The target is bacterial 2-amino-4-hydroxy-6-hydroxymethyldihydropteridine diphosphokinase.

Target sequence: MAIAHIGLGANLGERAETIQAAIAAMRAHPAITVQKVSSLYETEPLEYPDQGWFLNGVAEIETSLAPEALLDVLLDIEHSLHRERTIRFGPRTIDLDLLLLDNQTITTGRLQVPHLRLHARAFVLIPLGEIAPDALHPVFQKTAAELYDHLDRPTIVRRFEGALAVL

Starting minibinder sequence: MKLKILEFSRIDNIVFVALENTDDDEPSYYEMYLKIEEDGDLKLDKGVKSTPYGYYPFSPNDPDWEAIKKLVKKYLEELEQ

All structures and effects on binding described here are computational predictions, and none has been checked by experiment.

## Step 1: Y33E and G47A

The starting design is the first reference, the best design so far against which mutations are judged. Y33E replaces a binder tyrosine lying against target L116, H137, V139 and F140, while G47A alters a glycine that grazes target T107. The result is a large predicted loss. No reliable bound arrangement emerges, plausibly because a charge suits this largely nonpolar patch poorly, although G47A may contribute.

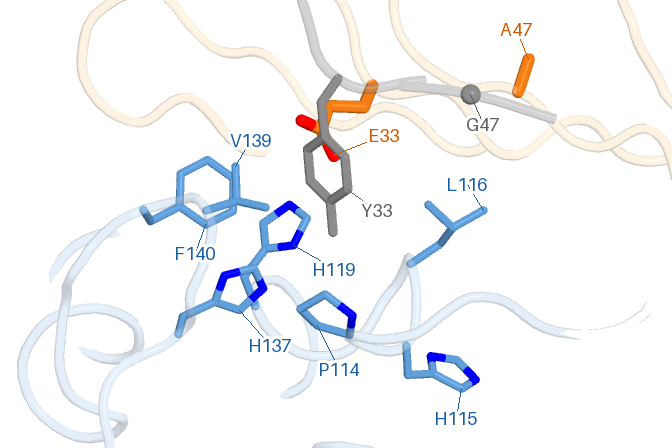
Y33E and G47A are shown with old side chains in gray, new ones in orange, and target residues, including L116, H137, V139 and F140, in blue. These views use one predicted model apiece and draw its polar contacts as dashes; only those that persist from model to model count as bonds in the text.

## Step 2: I11L and F16A

Binder I11 rests on target F140, K142 and H150, and F16, on the second strand, meets target L116 and H119. Together, I11L and F16A are expected to hurt greatly. The binder cannot be placed with confidence. Losing the aromatic ring could leave a gap, but its effect is not separable from that of I11L.

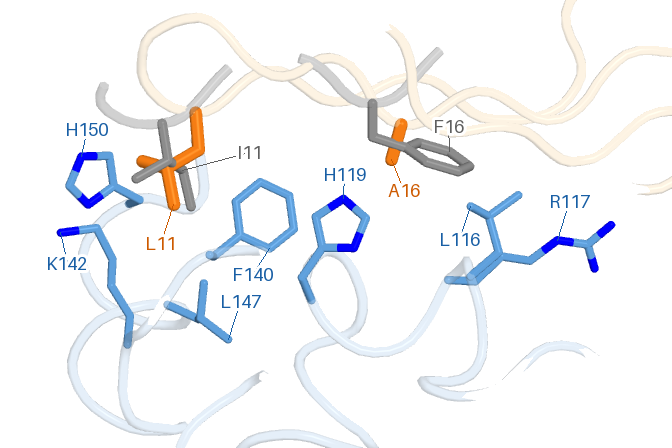
I11L and F16A are shown with target L116, H119, F140, K142 and H150.

## Step 3: F16L and Y55R

F16L exchanges the ring against target L116 and H119 for a branched chain, and Y55R replaces a tyrosine touching target G109. Predicted binding is sharply reduced, again without a dependable model of the complex. Hydrophobicity alone may be insufficient at position 16, or the new arginine may be unfavorable.

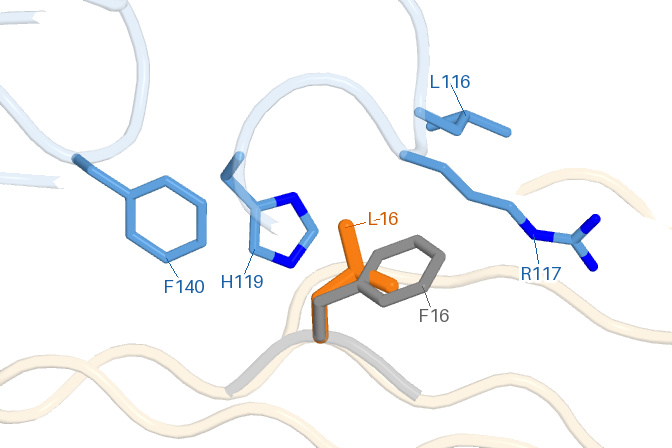
F16L is shown with target L116, R117, H119 and F140.

## Step 4: E7D and F16S

E7D shortens a glutamate that forms salt bridges with target R117 and R121, while F16S removes the ring from target L116 and H119. A large predicted loss follows. D7 pairs only with R117, and S16 hydrogen bonds to R117 and H119 but leaves L116. Binder E31 also loses its salt bridge to R117. The new hydrogen bonds apparently cannot offset these losses.

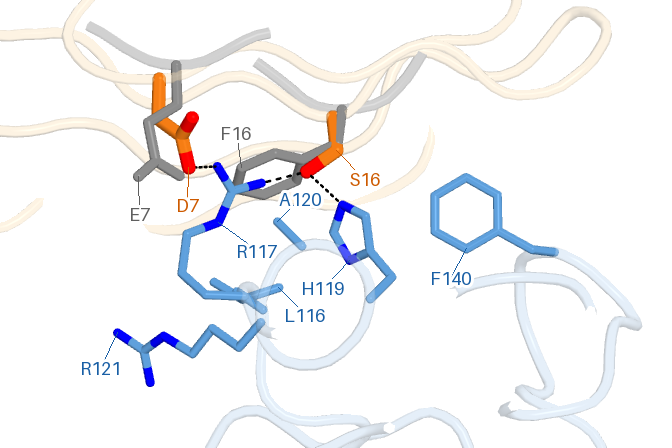
F16S and E7D are shown with target L116, R117, H119 and R121.

## Step 5: S9T

S9T adds a methyl group to a first-strand serine that hydrogen bonds to target H119. Predicted binding is improved, and this design becomes the reference. T9 now packs against the histidine. The added surface probably helps, as may threonine's preference for β-strands.

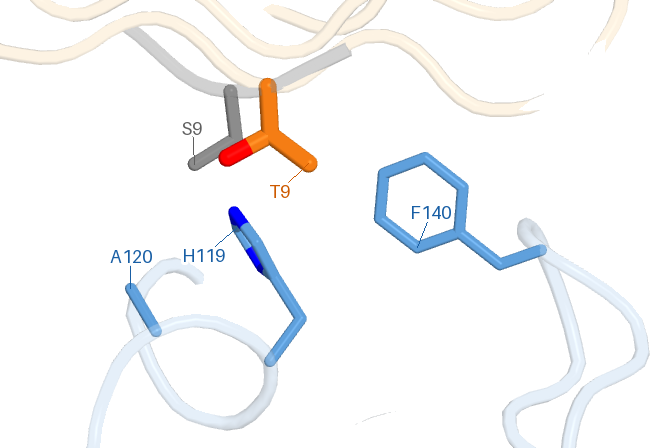
S9T is shown with target H119, A120 and F140.

## Step 6: F16T and E31Q

In the reference, F16 contacts target L116, R117 and H119, while E31 touches L116 and pairs with the charge of R117. Combining F16T with E31Q strongly reduces predicted binding. T16 hydrogen bonds to H119 and reaches target F140 but gives up L116 and R117, and Q31 keeps its neighbors without the salt bridge. The pattern suggests that position 16 needs a large ring, though each substitution so far has had a partner mutation.

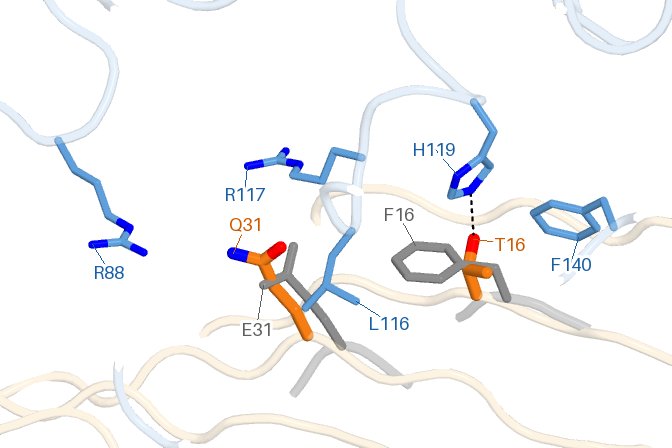
F16T and E31Q are shown with target L116, R117, H119 and F140.

## Step 7: E31I

E31I puts a hydrocarbon in place of the glutamate contacting target L116 and R117. This mutation is expected to hurt. I31 retains L116 but cannot form the salt bridge. Elsewhere, binder E7 loses target R121 and binder Y33 loses L116, so in this background the cost may include disturbed neighbors as well as the missing charge.

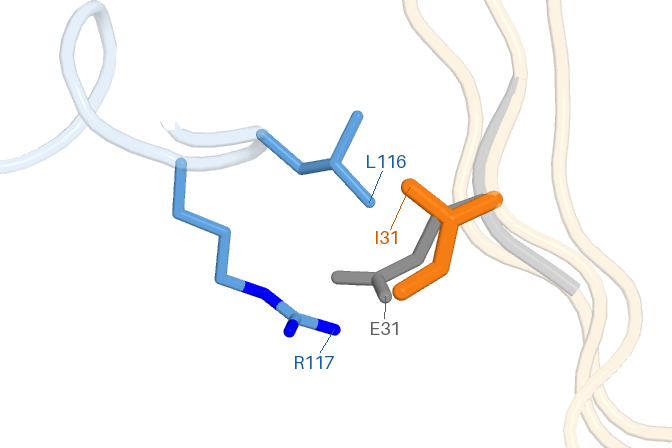
E31I is shown with target L116 and R117.

## Step 8: I14F and S50T

I14F enlarges a side chain seated on target V139 and F140, and S50T alters a serine with no persistent target contact. Predicted binding is reduced. F14 keeps only F140, T50 remains unengaged, and binder E7 loses its bridge to target R121. Isoleucine may fit this patch better than a flat ring does, although S50T is not tested separately.

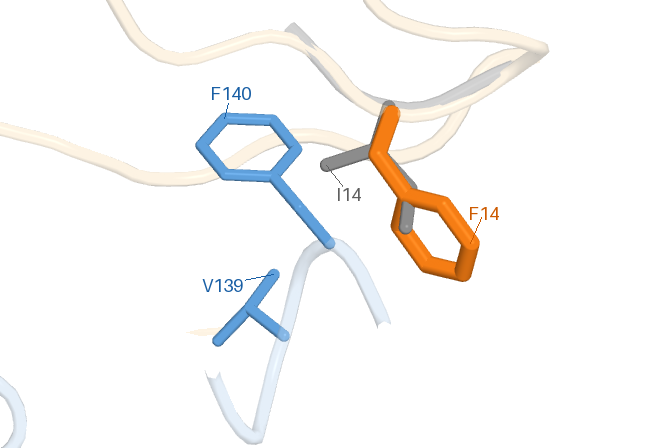
I14F is shown with target V139 and F140.

## Step 9: F16W and P57V

F16W expands the ring against target L116, R117 and H119, while P57V replaces a fifth-strand proline touching target T108. The pair yields a predicted gain, and both mutations join S9T in the reference. W16 preserves the packing and adds a hydrogen bond to the L116 backbone, while V57 stays on T108. The indole NH, which phenylalanine lacks, offers a plausible explanation, but valine may also suit the strand better than proline.

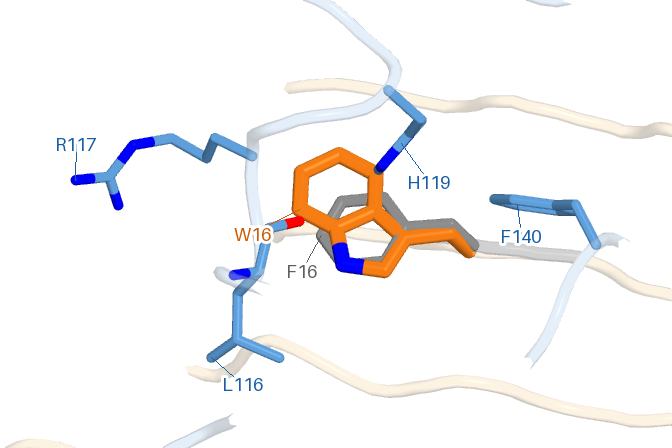
F16W is shown with target L116, R117, H119 and F140.

## Step 10: S50Y

S50Y introduces a bulky ring where serine makes no lasting contact with the target. The outcome is a predicted loss. Y50 only brushes target Q112 and L116, and binder K46 leaves target T107, although binder E7 gains a bridge to target R117. The tyrosine seems to add little useful surface, but the contacts do not clearly explain the loss.

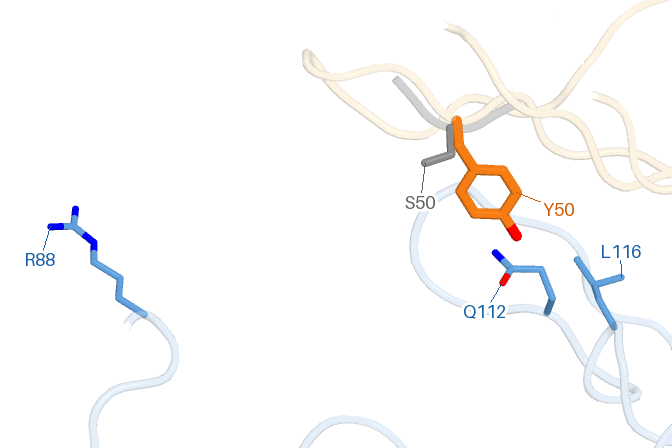
S50Y is shown with target R88, Q112 and L116.

## Step 11: E31Q and G47Q

E31Q neutralizes the glutamate beside target L116 and R117, and G47Q adds a side chain where glycine skims target T107. These mutations are expected to hurt. Q31 trades the R117 salt bridge for a hydrogen bond, and Q47 still scarcely reaches T107. Binder E7 and D12 gain salt bridges, while T9 loses the hydrogen bond it makes to target H119 in the reference. These mixed changes point to no single cause.

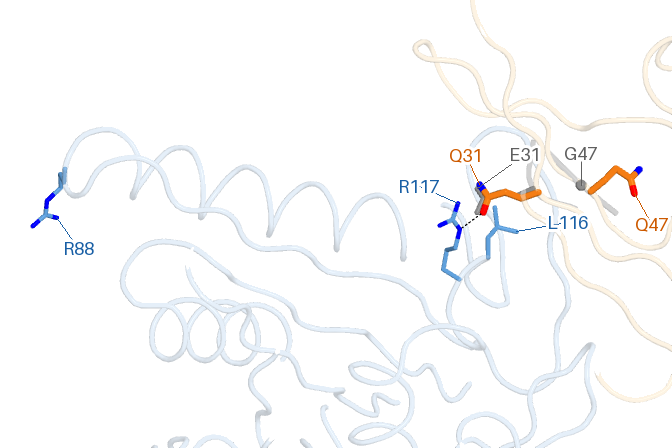
E31Q and G47Q are shown with target R88, L116 and R117.

## Step 12: E31Y and Y33F

E31Y replaces the same glutamate at target L116 and R117, while Y33F removes the hydroxyl from a ring on target H137, V139 and F140. Predicted binding is essentially unchanged, so the reference stands. F33 keeps those contacts, suggesting that the ring matters more than the hydroxyl. Y31 holds only L116, and binder E7 switches from target R121 to R117, perhaps compensating for the lost glutamate.

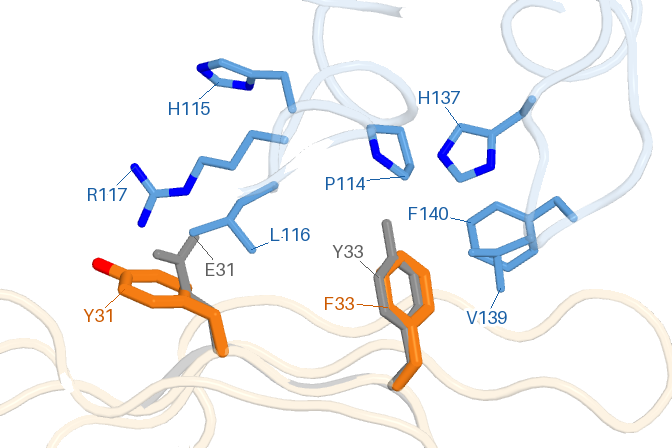
Y33F and E31Y are shown with target L116, R117, H137, V139 and F140.

## Step 13: T9N and I11M

T9N changes the threonine that packs against and hydrogen bonds to target H119, and I11M changes the isoleucine on target F140, K142 and H150. There is a large predicted loss. N9 retains both interactions, while M11 leaves K142 and adds target H119 and L147. The contacts do not explain so large an effect, but both mutations remove β-branching, which may support the first strand.

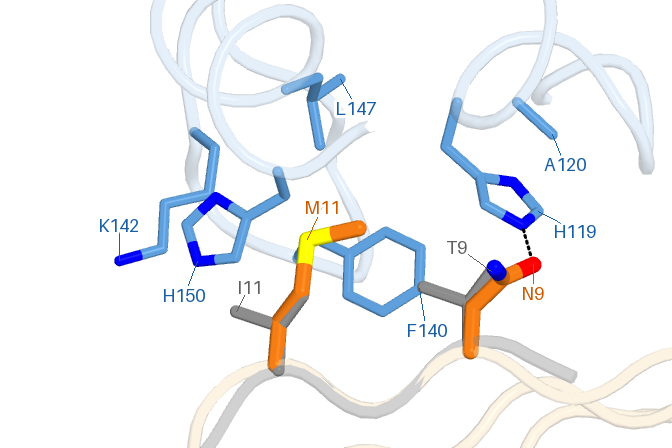
I11M and T9N are shown with target H119, F140, K142, L147 and H150.

## Step 14: W16M and V48W

W16M removes the indole from target L116, R117 and H119, while V48W enlarges a valine touching target Q112. Predicted binding falls steeply. M16 loses R117 and the backbone hydrogen bond, whereas W48 spreads onto target T107 and L116. The extra contact at position 48 may fail to replace the ring at 16, or its bulk may itself be disruptive.

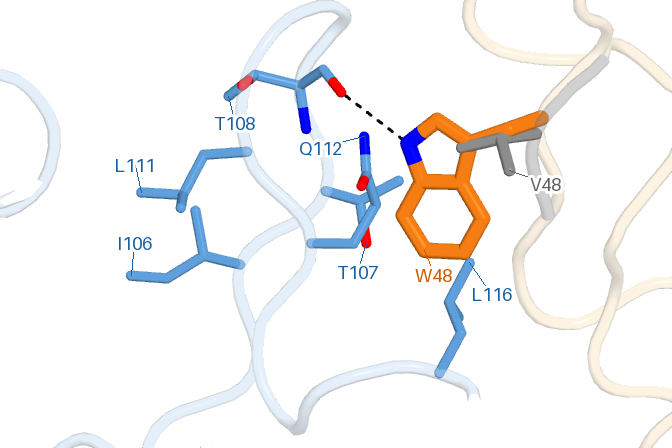
V48W is shown with target T107, Q112 and L116.

## Step 15: E31I and Y55N

E31I again replaces the glutamate at target L116 and R117, now alongside Y55N, which shrinks the residue on target G109. The combination is expected to help, and both mutations enter the reference. I31 lies against L116 and N55 against G109. Binder E7 moves from target R121 to R117, and binder D12 gains a bridge to target K142. Because E31I alone gives a predicted loss in step 7, the gain may reflect Y55N, the W16 and V57 background, or both.

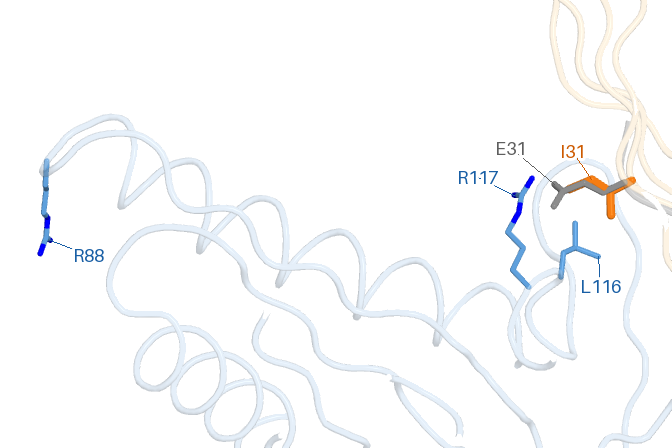
E31I is shown with target R88, L116 and R117.

## Step 16: K35Q and E37L

K35Q and E37L remove opposite charges from the third strand, where neither residue consistently contacts the target. Predicted binding stays about the same, and the reference is retained. The new side chains also make no sustained contact, which probably explains the neutral result.

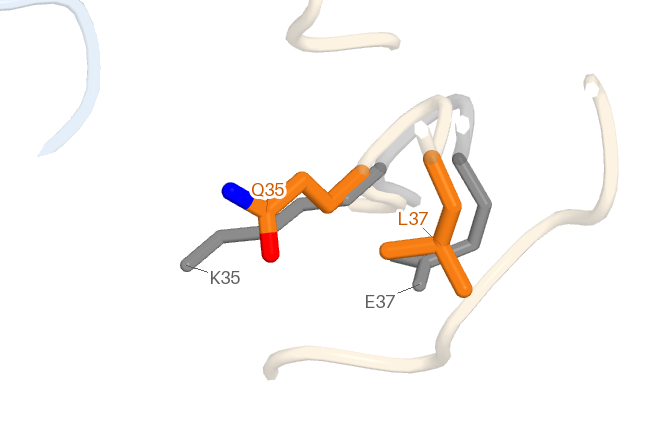
K35Q and E37L are shown, with no target residue near enough to be drawn.

## The resulting design

The best design is that of step 15. It carries S9T, F16W, E31I, Y55N and P57V, with a confidently modeled interface and a large predicted gain over the start.

Final sequence: MKLKILEFTRIDNIVWVALENTDDDEPSYYIMYLKIEEDGDLKLDKGVKSTPYGNYVFSPNDPDWEAIKKLVKKYLEELEQ

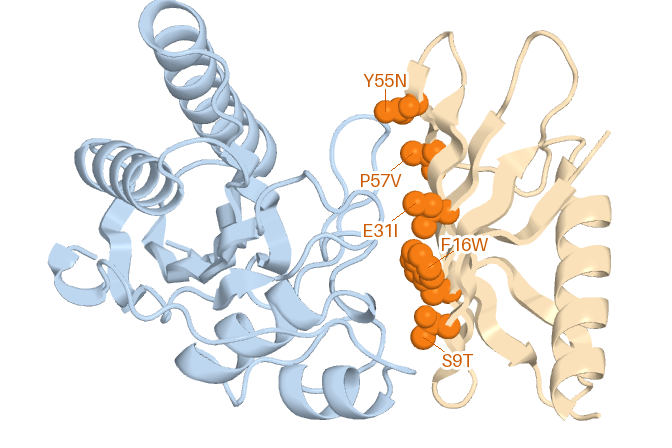
The final complex is shown with the target in pale blue, the binder in pale orange and side chains that differ from the start as orange spheres.

The predictions favor a binder whose strands cover target L116, R117 and H119 and the neighboring H137, V139 and F140. Binder position 16 appears to need a large aromatic residue, with tryptophan also bonding to the target backbone. Every design with a smaller, nonaromatic residue there shows a large predicted loss, though always alongside another mutation. Position 33 appears to suit tyrosine or phenylalanine rather than an acid. Threonine at 9 is the only gain isolated by a single mutation, and the favored designs keep β-branched isoleucines at 11 and 14.

Around this core, the best model pairs binder E7 with target R117 and binder D12 with target K142. Position 31 consistently contacts target L116, but whether it can lose its charge depends on context. Modest side chains at 48, 55 and 57 suffice along the target loop bearing T108, G109 and Q112. The predictions argue against shrinking the central aromatic residues or adding bulky rings at 14, 48 or 50, even when new contacts appear.